Mutating a minibinder against the transcriptional regulator MraZ

The surface of MraZ covered by this binder combined helices rich in aromatic and aliphatic side chains with several strands and loops, dotted with charged residues. The target came from a Deltaproteobacteria bacterium, and the binder was an 86-residue design built from strands and loops. All structures and outcomes here were computed predictions, with no affinity measured.

Target sequence: MGNPAPANGMFRGNFEHVVDDKGRVAIPARFREALSGLHEERLVVTKFGHRGRRCLDAYPLGTWRRFERRILSKNRFHQRVIAFSNYYVGGAQECQLDGQGRILIPDDLRKYARLGRAAMFAGDIDKFRIWNTETWQEVFEKDEHFVLDNPELLAELEL

Starting binder: MPYRITVDLDEEDARVRMIVPELEDGEEVSVLAVVRKDGKKYIGSAMVWKSEGDYLHIILILGDDDGLFIVAIIDEDDKVTIVEVN

Every mutation was in the binder. Each variant was built on the baseline, meaning the best design so far, and compared with it.

The first variant, p.Leu68His, changed a loop leucine that grazed target Arg70. What it did, basically, was sharply reduce predicted binding, and it was dropped. No reliable pose emerged, and so light a contact did not explain the loss.

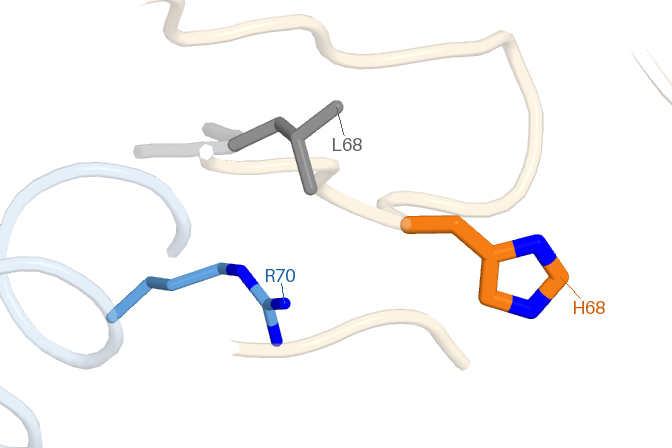
p.Leu68His overlaid on the baseline pose near target Arg70, with the old side chain gray, the new one orange and target residues blue. The close-ups each come from a single predicted structure, whose polar contacts are dashed; the text follows the consensus of the predictions, so the two can differ.

Consider p.Glu27Leu with p.Glu28Lys, both in strand 3. Glu27 brushed target Arg51 and Gly52, while Glu28 lay against target Gly49, hydrogen-bonded to its backbone and paired backbone to backbone with Arg51. Relative to the baseline, predicted affinity was greatly lowered, and the pair was discarded. The binder could not be placed reliably. Removing two negative charges and adding a positive one near Arg51 may have been unfavorable.

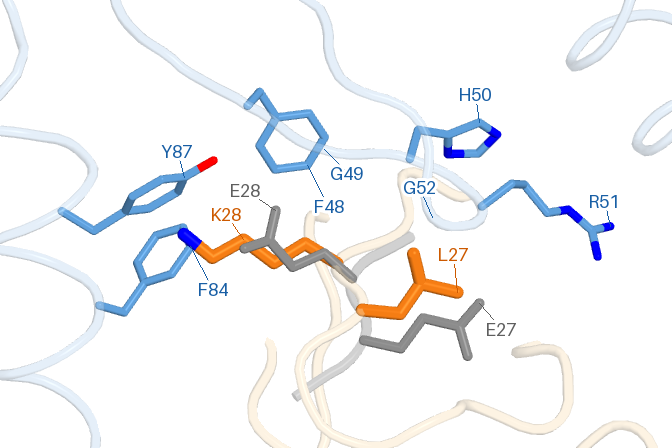
p.Glu27Leu and p.Glu28Lys overlaid on the baseline pose, with target Phe48 through Gly52, Phe84 and Tyr87.

Next came p.Lys41Ile, p.Glu52His and p.Asn86Trp. Lys41 in strand 4 hydrogen-bonded to the backbone of target Glu158, loop residue Glu52 skimmed target Arg80, and terminal Asn86 touched target Lys74 and made a backbone hydrogen bond to target Arg70. The combination seemed to hurt predicted binding and was not kept. Its pose was uncertain, and no single mutation could be blamed.

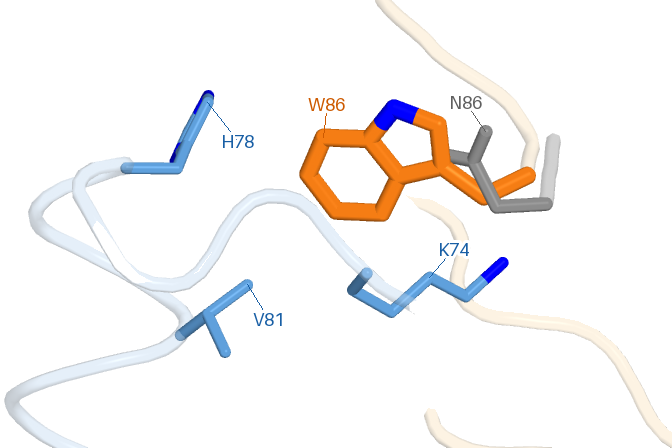
p.Asn86Trp with target Lys74, His78 and Val81.

On its own, p.Lys41Ser shortened the lysine that reached the backbone of target Glu158. For the binder carrying it, modelled association was disfavored relative to the baseline, so lysine stayed. There was no dependable pose, but serine was probably too short to make the same bond.

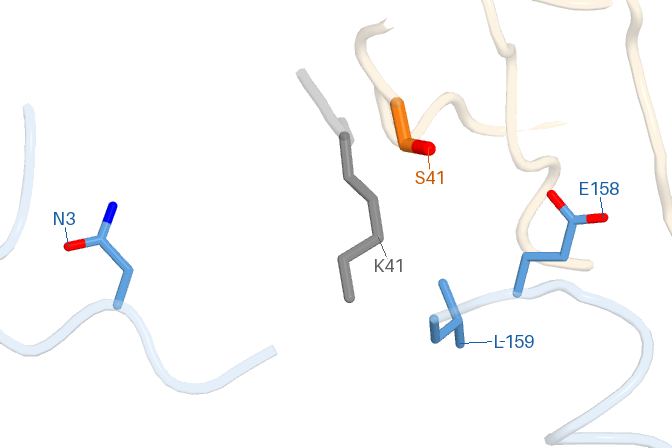
p.Lys41Ser with target Asn3, Glu158 and Leu159.

In strand 2, p.Arg17Phe replaced an arginine that hydrogen-bonded to the backbone of target Glu156 and formed a salt bridge with target Glu158. Its basic effect was to reduce predicted binding, and it was dropped. The pose was unresolved, though the likely cost was that a phenyl ring could supply neither polar interaction.

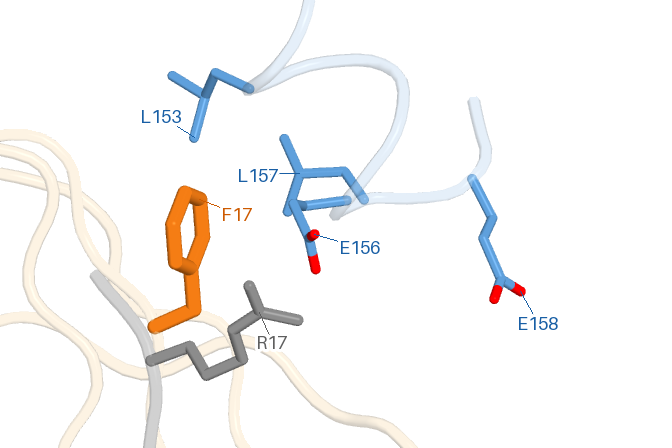
p.Arg17Phe with target Leu153, Glu156, Leu157 and Glu158.

Now take p.Arg17His, p.Glu27Lys and p.Gly67Ser. These changed the same arginine, the glutamate beside target Arg51, and a loop glycine whose backbone hydrogen-bonded to target Arg70. Predicted affinity fell far below the baseline, and none was retained. With no trustworthy pose, a lost salt bridge, charge repulsion and loop strain all remained possible causes.

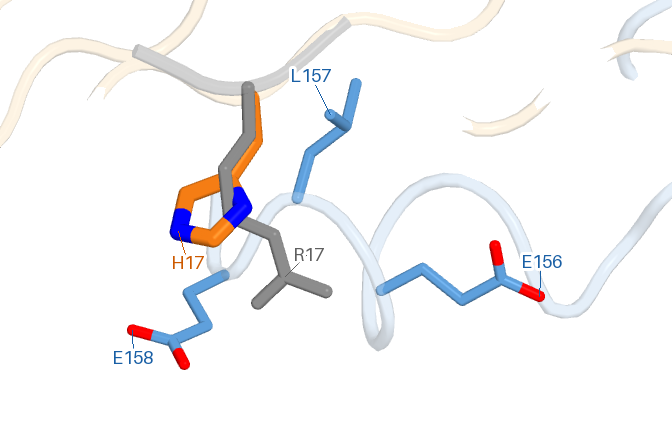
p.Arg17His overlaid on the baseline pose, with target Glu156, Leu157 and Glu158.

Another variant paired p.His57Lys with p.Asp64Glu. His57 in strand 5 rested against target Arg80, while loop residue Asp64 had no lasting target contact. The pair appeared to hurt computed binding and was set aside. Lysine may have been repelled by Arg80, but the pose was uncertain and the mutations were not separated.

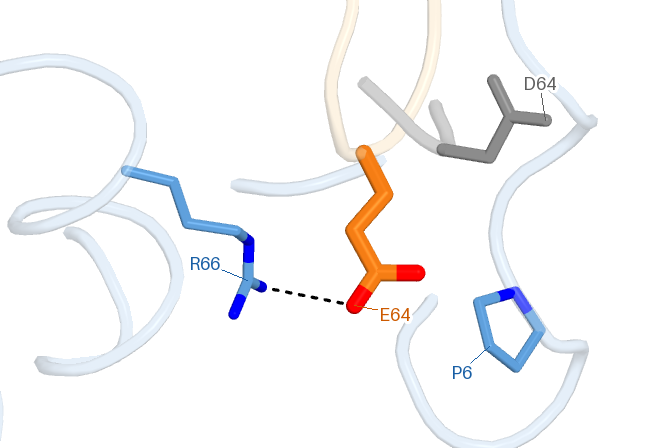
p.Asp64Glu with target Pro6 and Arg66.

In strand 4, p.Trp49Tyr shrank an aromatic side chain that leaned on target Phe84. Predicted association for this binder was on par with the baseline, which kept its tryptophan. Tyrosine only grazed Phe84, while binder Arg4 gained contact with target Leu153. A smaller aromatic ring was apparently tolerated here.

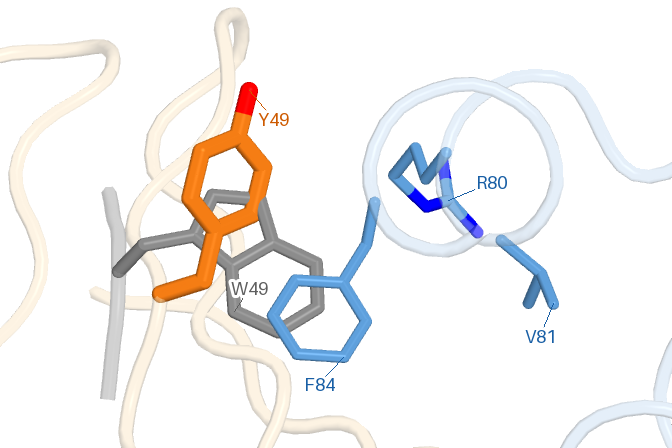
p.Trp49Tyr with target Arg80, Val81 and Phe84.

Then came p.Arg4Pro with p.Glu28Met. Arg4 in strand 1 lay against target Glu156 and formed a salt bridge with it, while Glu28 held its bonds to target Gly49 and Arg51. What the pair did was boost predicted binding, and it became the baseline. Met28 kept the backbone pairing with Arg51 and nestled among target Phe48, Gly49, Phe84 and Tyr87. Pro4 hardly reached Glu156, and binder Lys41 lost its bond to target Glu158. A flexible, nonpolar methionine plausibly suited that aromatic cluster better than a carboxylate did, although neither mutation was tested alone.

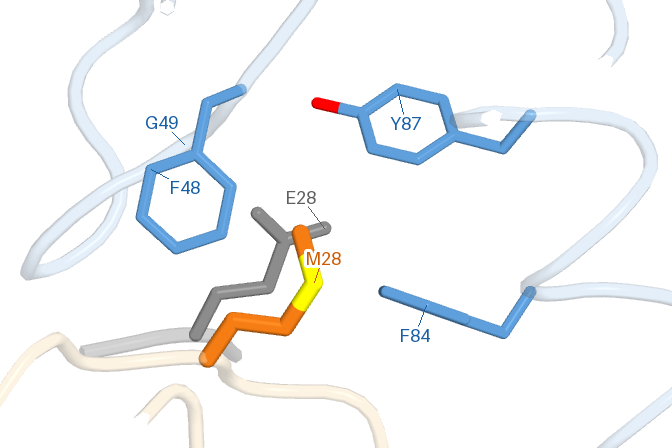
p.Glu28Met with target Phe48, Gly49, Phe84 and Tyr87.

Consider p.Arg17Lys, at an arginine that now touched target Leu157 as well as bonding to Glu156 and Glu158. Predicted affinity was neither raised nor lowered, and arginine stayed. Lysine reproduced all three interactions, with a few contacts shifting elsewhere. This suggested that a long, positively charged side chain was what the position needed.

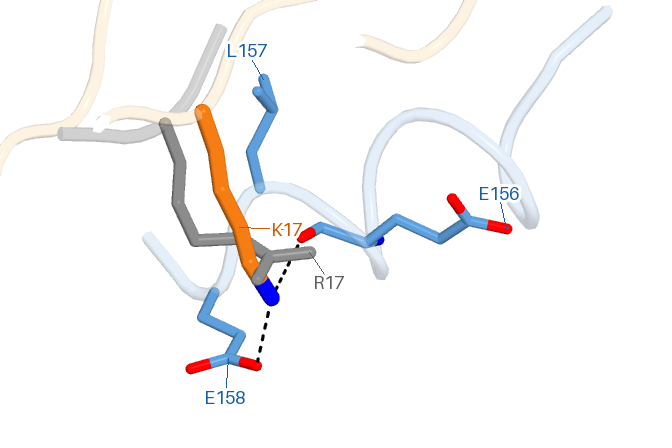
p.Arg17Lys with target Glu156, Leu157 and Glu158.

The next variant combined p.Glu12Met, p.Arg17Ile and p.Phe69Tyr. Loop residue Glu12 had no consistent target partner, Arg17 engaged target Glu156 through Glu158, and Phe69 in strand 6 touched target Val81. The trio seemed to hurt predicted binding badly and was rejected. No reliable pose was found. Isoleucine could not keep the salt bridge, but the other mutations may also have contributed.

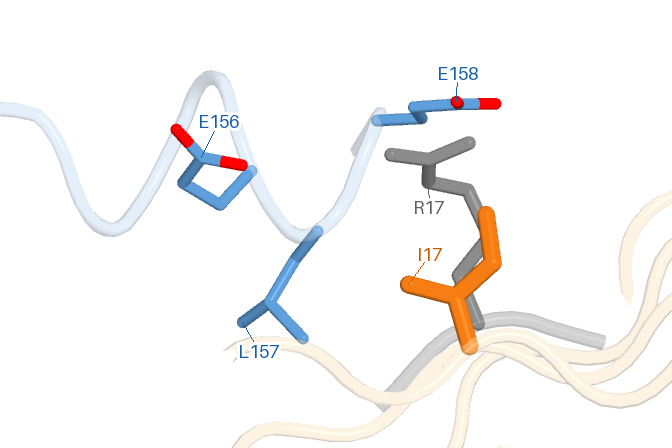
p.Arg17Ile with target Glu156, Leu157 and Glu158.

Three mutations followed together: p.Ile19Val, p.Lys40Arg and p.His57Leu. Ile19 in strand 2 sat against target Phe146, Leu153 and Leu157, Lys40 in strand 4 had no stable target contact, and His57 by now only skimmed target Arg80. For this binder, modelled association was favored over the baseline, so all three were carried forward. Val19 kept the same hydrophobic partners, while Arg40 and Leu57 made no persistent contact.

The pose also shifted. Binder Asp54 gained a salt bridge with target Arg80, and binder Leu56 met target Val81 and Phe84. Meanwhile, binder Ser51 left Arg80, and binder Ile59 left target Phe67 and Ile71. The gain may have come from this reseating, which could not be assigned to one mutation.

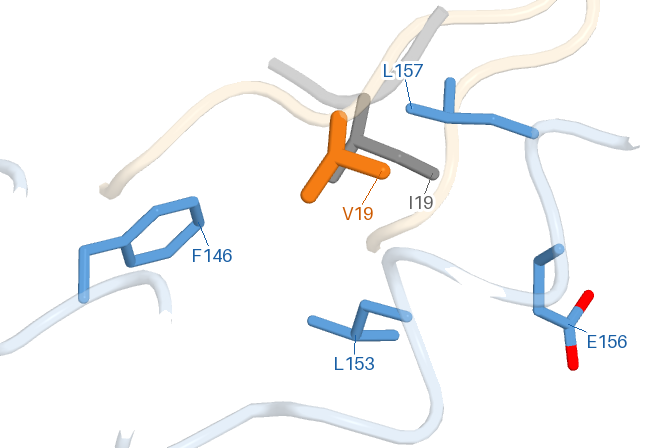
p.Ile19Val with target Phe146, Leu153, Glu156 and Leu157.

In strand 5, p.Ile61Gln replaced an isoleucine that just reached target Asp126. What it did, basically, was boost predicted binding, and it joined the baseline. Gln61 itself held no regular target contact. Binder Lys41 regained its bond to target Glu158, binder Leu62 traded target Thr63 and Arg66 for Ile125, and binder Asp66 lost a backbone hydrogen bond to target Arg70. The benefit was presumably indirect, and the contacts did not clearly explain it.

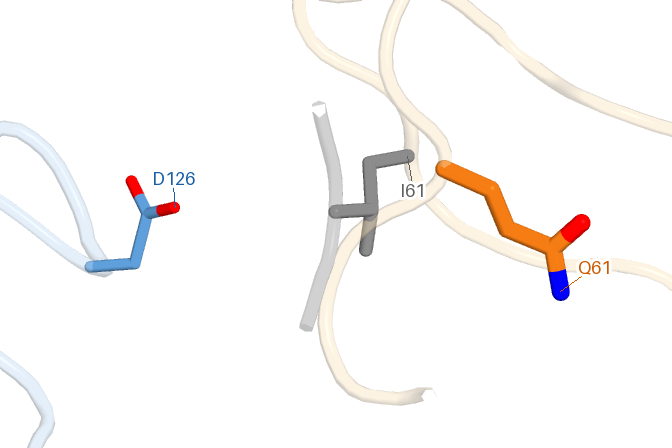
p.Ile61Gln with target Asp126.

Take p.Leu56Ile with p.Leu68Met. Leu56 in strand 5 lay across target Arg80, Val81 and Phe84, and Leu68 grazed target Arg70. Predicted affinity was essentially unchanged, so the baseline stood. Ile56 kept only Arg80, Met68 still grazed Arg70, and binder Trp49 lost target Ala83. New contacts from binder Glu27 to target Arg51 and Gly52 may have offset the losses.

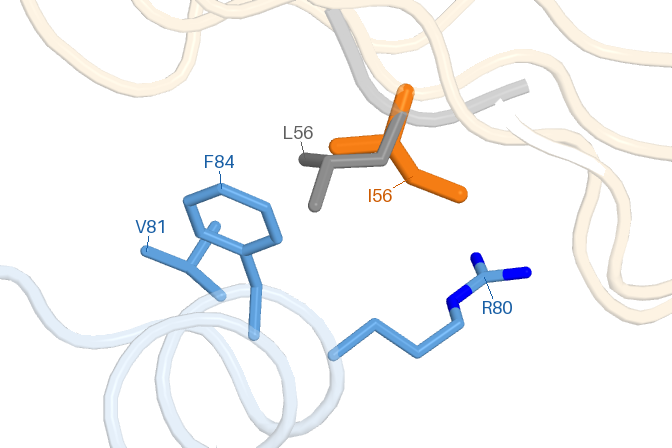
p.Leu56Ile with target Arg80, Val81 and Phe84.

Another variant carried p.Arg17Met, p.Pro21Leu and p.Leu60Pro. Arg17 now formed its salt bridge with target Glu156, loop residue Pro21 rested against target Arg51 and Phe146, and Leu60 in strand 5 brushed target Arg70 and Asp126. The set appeared to damage computed binding severely and was discarded. Its pose was unreliable. Besides the lost charge, proline could have disrupted strand 5, since it has no backbone NH to donate.

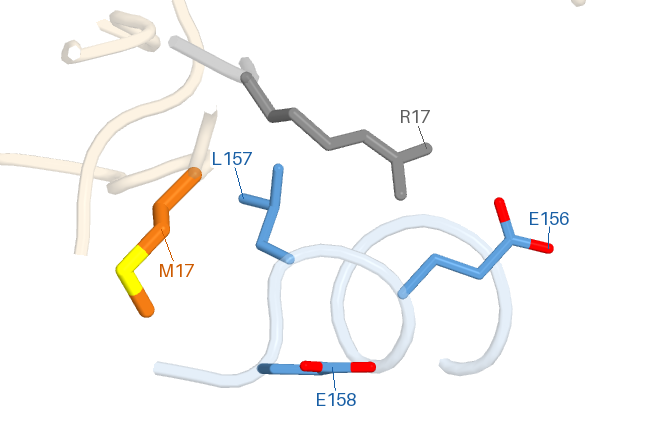
p.Arg17Met overlaid on the baseline pose, with target Glu156, Leu157 and Glu158.

In strand 3, p.Ser30Tyr enlarged a serine that touched target Phe48, hydrogen-bonded to target Arg129 and bonded through its backbone to target His50. Predicted association was disfavored relative to the baseline, and serine stayed. Tyr30 kept the His50 bond and contacted target Phe48, Asp57, Lys127 and Arg129, hydrogen-bonding to Asp57 instead of Arg129. Elsewhere, binder Glu52, Asp54 and Leu56 all lost target Arg80, though binder Ser51 gained it. The bulky ring probably made its local contacts at the expense of the Arg80 salt bridges.

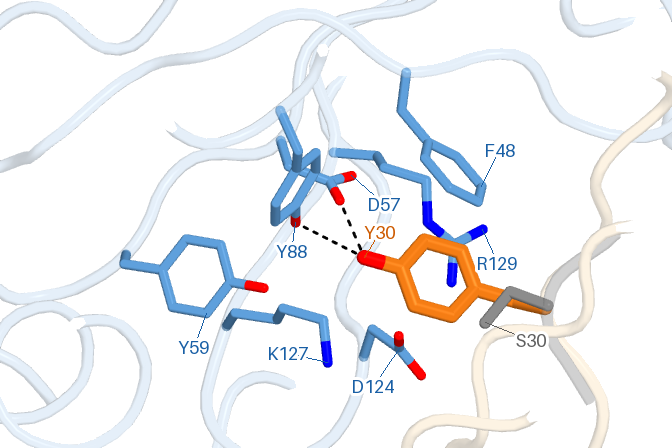
p.Ser30Tyr with target residues including Phe48, Asp57, Lys127 and Arg129.

Next, p.Leu62Phe was paired with p.Phe69Tyr. Loop residue Leu62 sat against target Ile125 and Asp126, and Phe69 now lay on target Phe67, Arg70 and Ile71. What the pair did was greatly reduce predicted binding, and it was dropped. Phe62 had no lasting target contact, Tyr69 lost Phe67, and binder Arg36 lost its hydrogen bond to the backbone of target Glu158. Extra bulk at 62 or a hydroxyl near a hydrophobic patch could have been responsible.

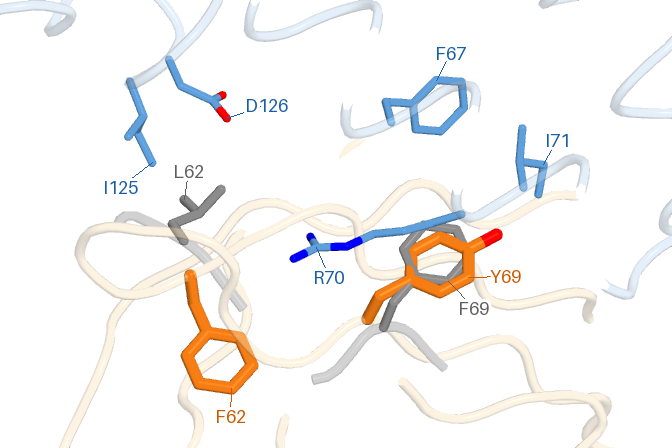
p.Leu62Phe and p.Phe69Tyr with target Phe67, Arg70, Ile71, Ile125 and Asp126.

The best design overall carried p.Arg4Pro, p.Ile19Val, p.Glu28Met, p.Lys40Arg, p.His57Leu and p.Ile61Gln. It was predicted to bind far better than the start, with a confidently modelled interface.

Final binder: MPYPITVDLDEEDARVRMVVPELEDGEMVSVLAVVRKDGRKYIGSAMVWKSEGDYLLIILQLGDDDGLFIVAIIDEDDKVTIVEVN

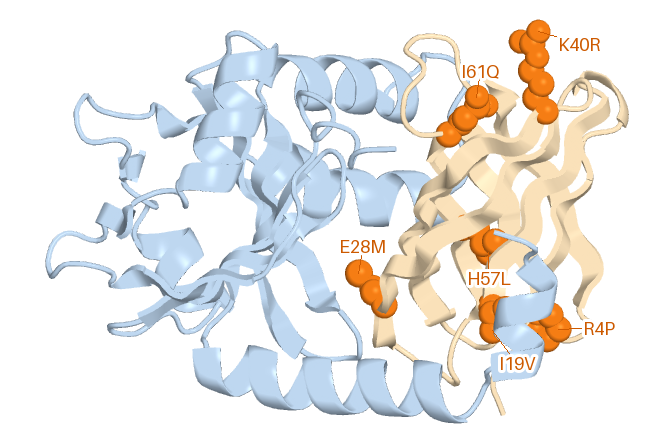
The whole final complex, with the target pale blue, the binder pale orange and side chains that differ from the start as orange spheres.

The predictions favored a binder that covered two hydrophobic areas. Binder Met28, Met47, Leu56, Ile58 and Phe69 covered the one around target Phe48, Phe67, Ile71 and Phe84. Binder Pro2, Val19, Pro21 and Val34 brought compact nonpolar side chains to the other, around target Phe146, Leu153 and Leu157. Backbone hydrogen bonds from binder positions 28 and 30 held strand 3 against target Arg51 and His50.

Around these areas, the favored design matched the target's charges. It had a long basic residue at 17, where arginine and lysine both served, plus Arg36 and Lys41, all facing the target's Glu156 to Leu159 stretch. Binder Glu52 and Asp54 met target Arg80.

The predictions argued against phenylalanine at binder position 17, tyrosine in place of the small Ser30, serine at 41 and histidine at 68. Lysine at 28, proline at 60 and tyrosine at 69 also looked risky, although each was tried only alongside other mutations.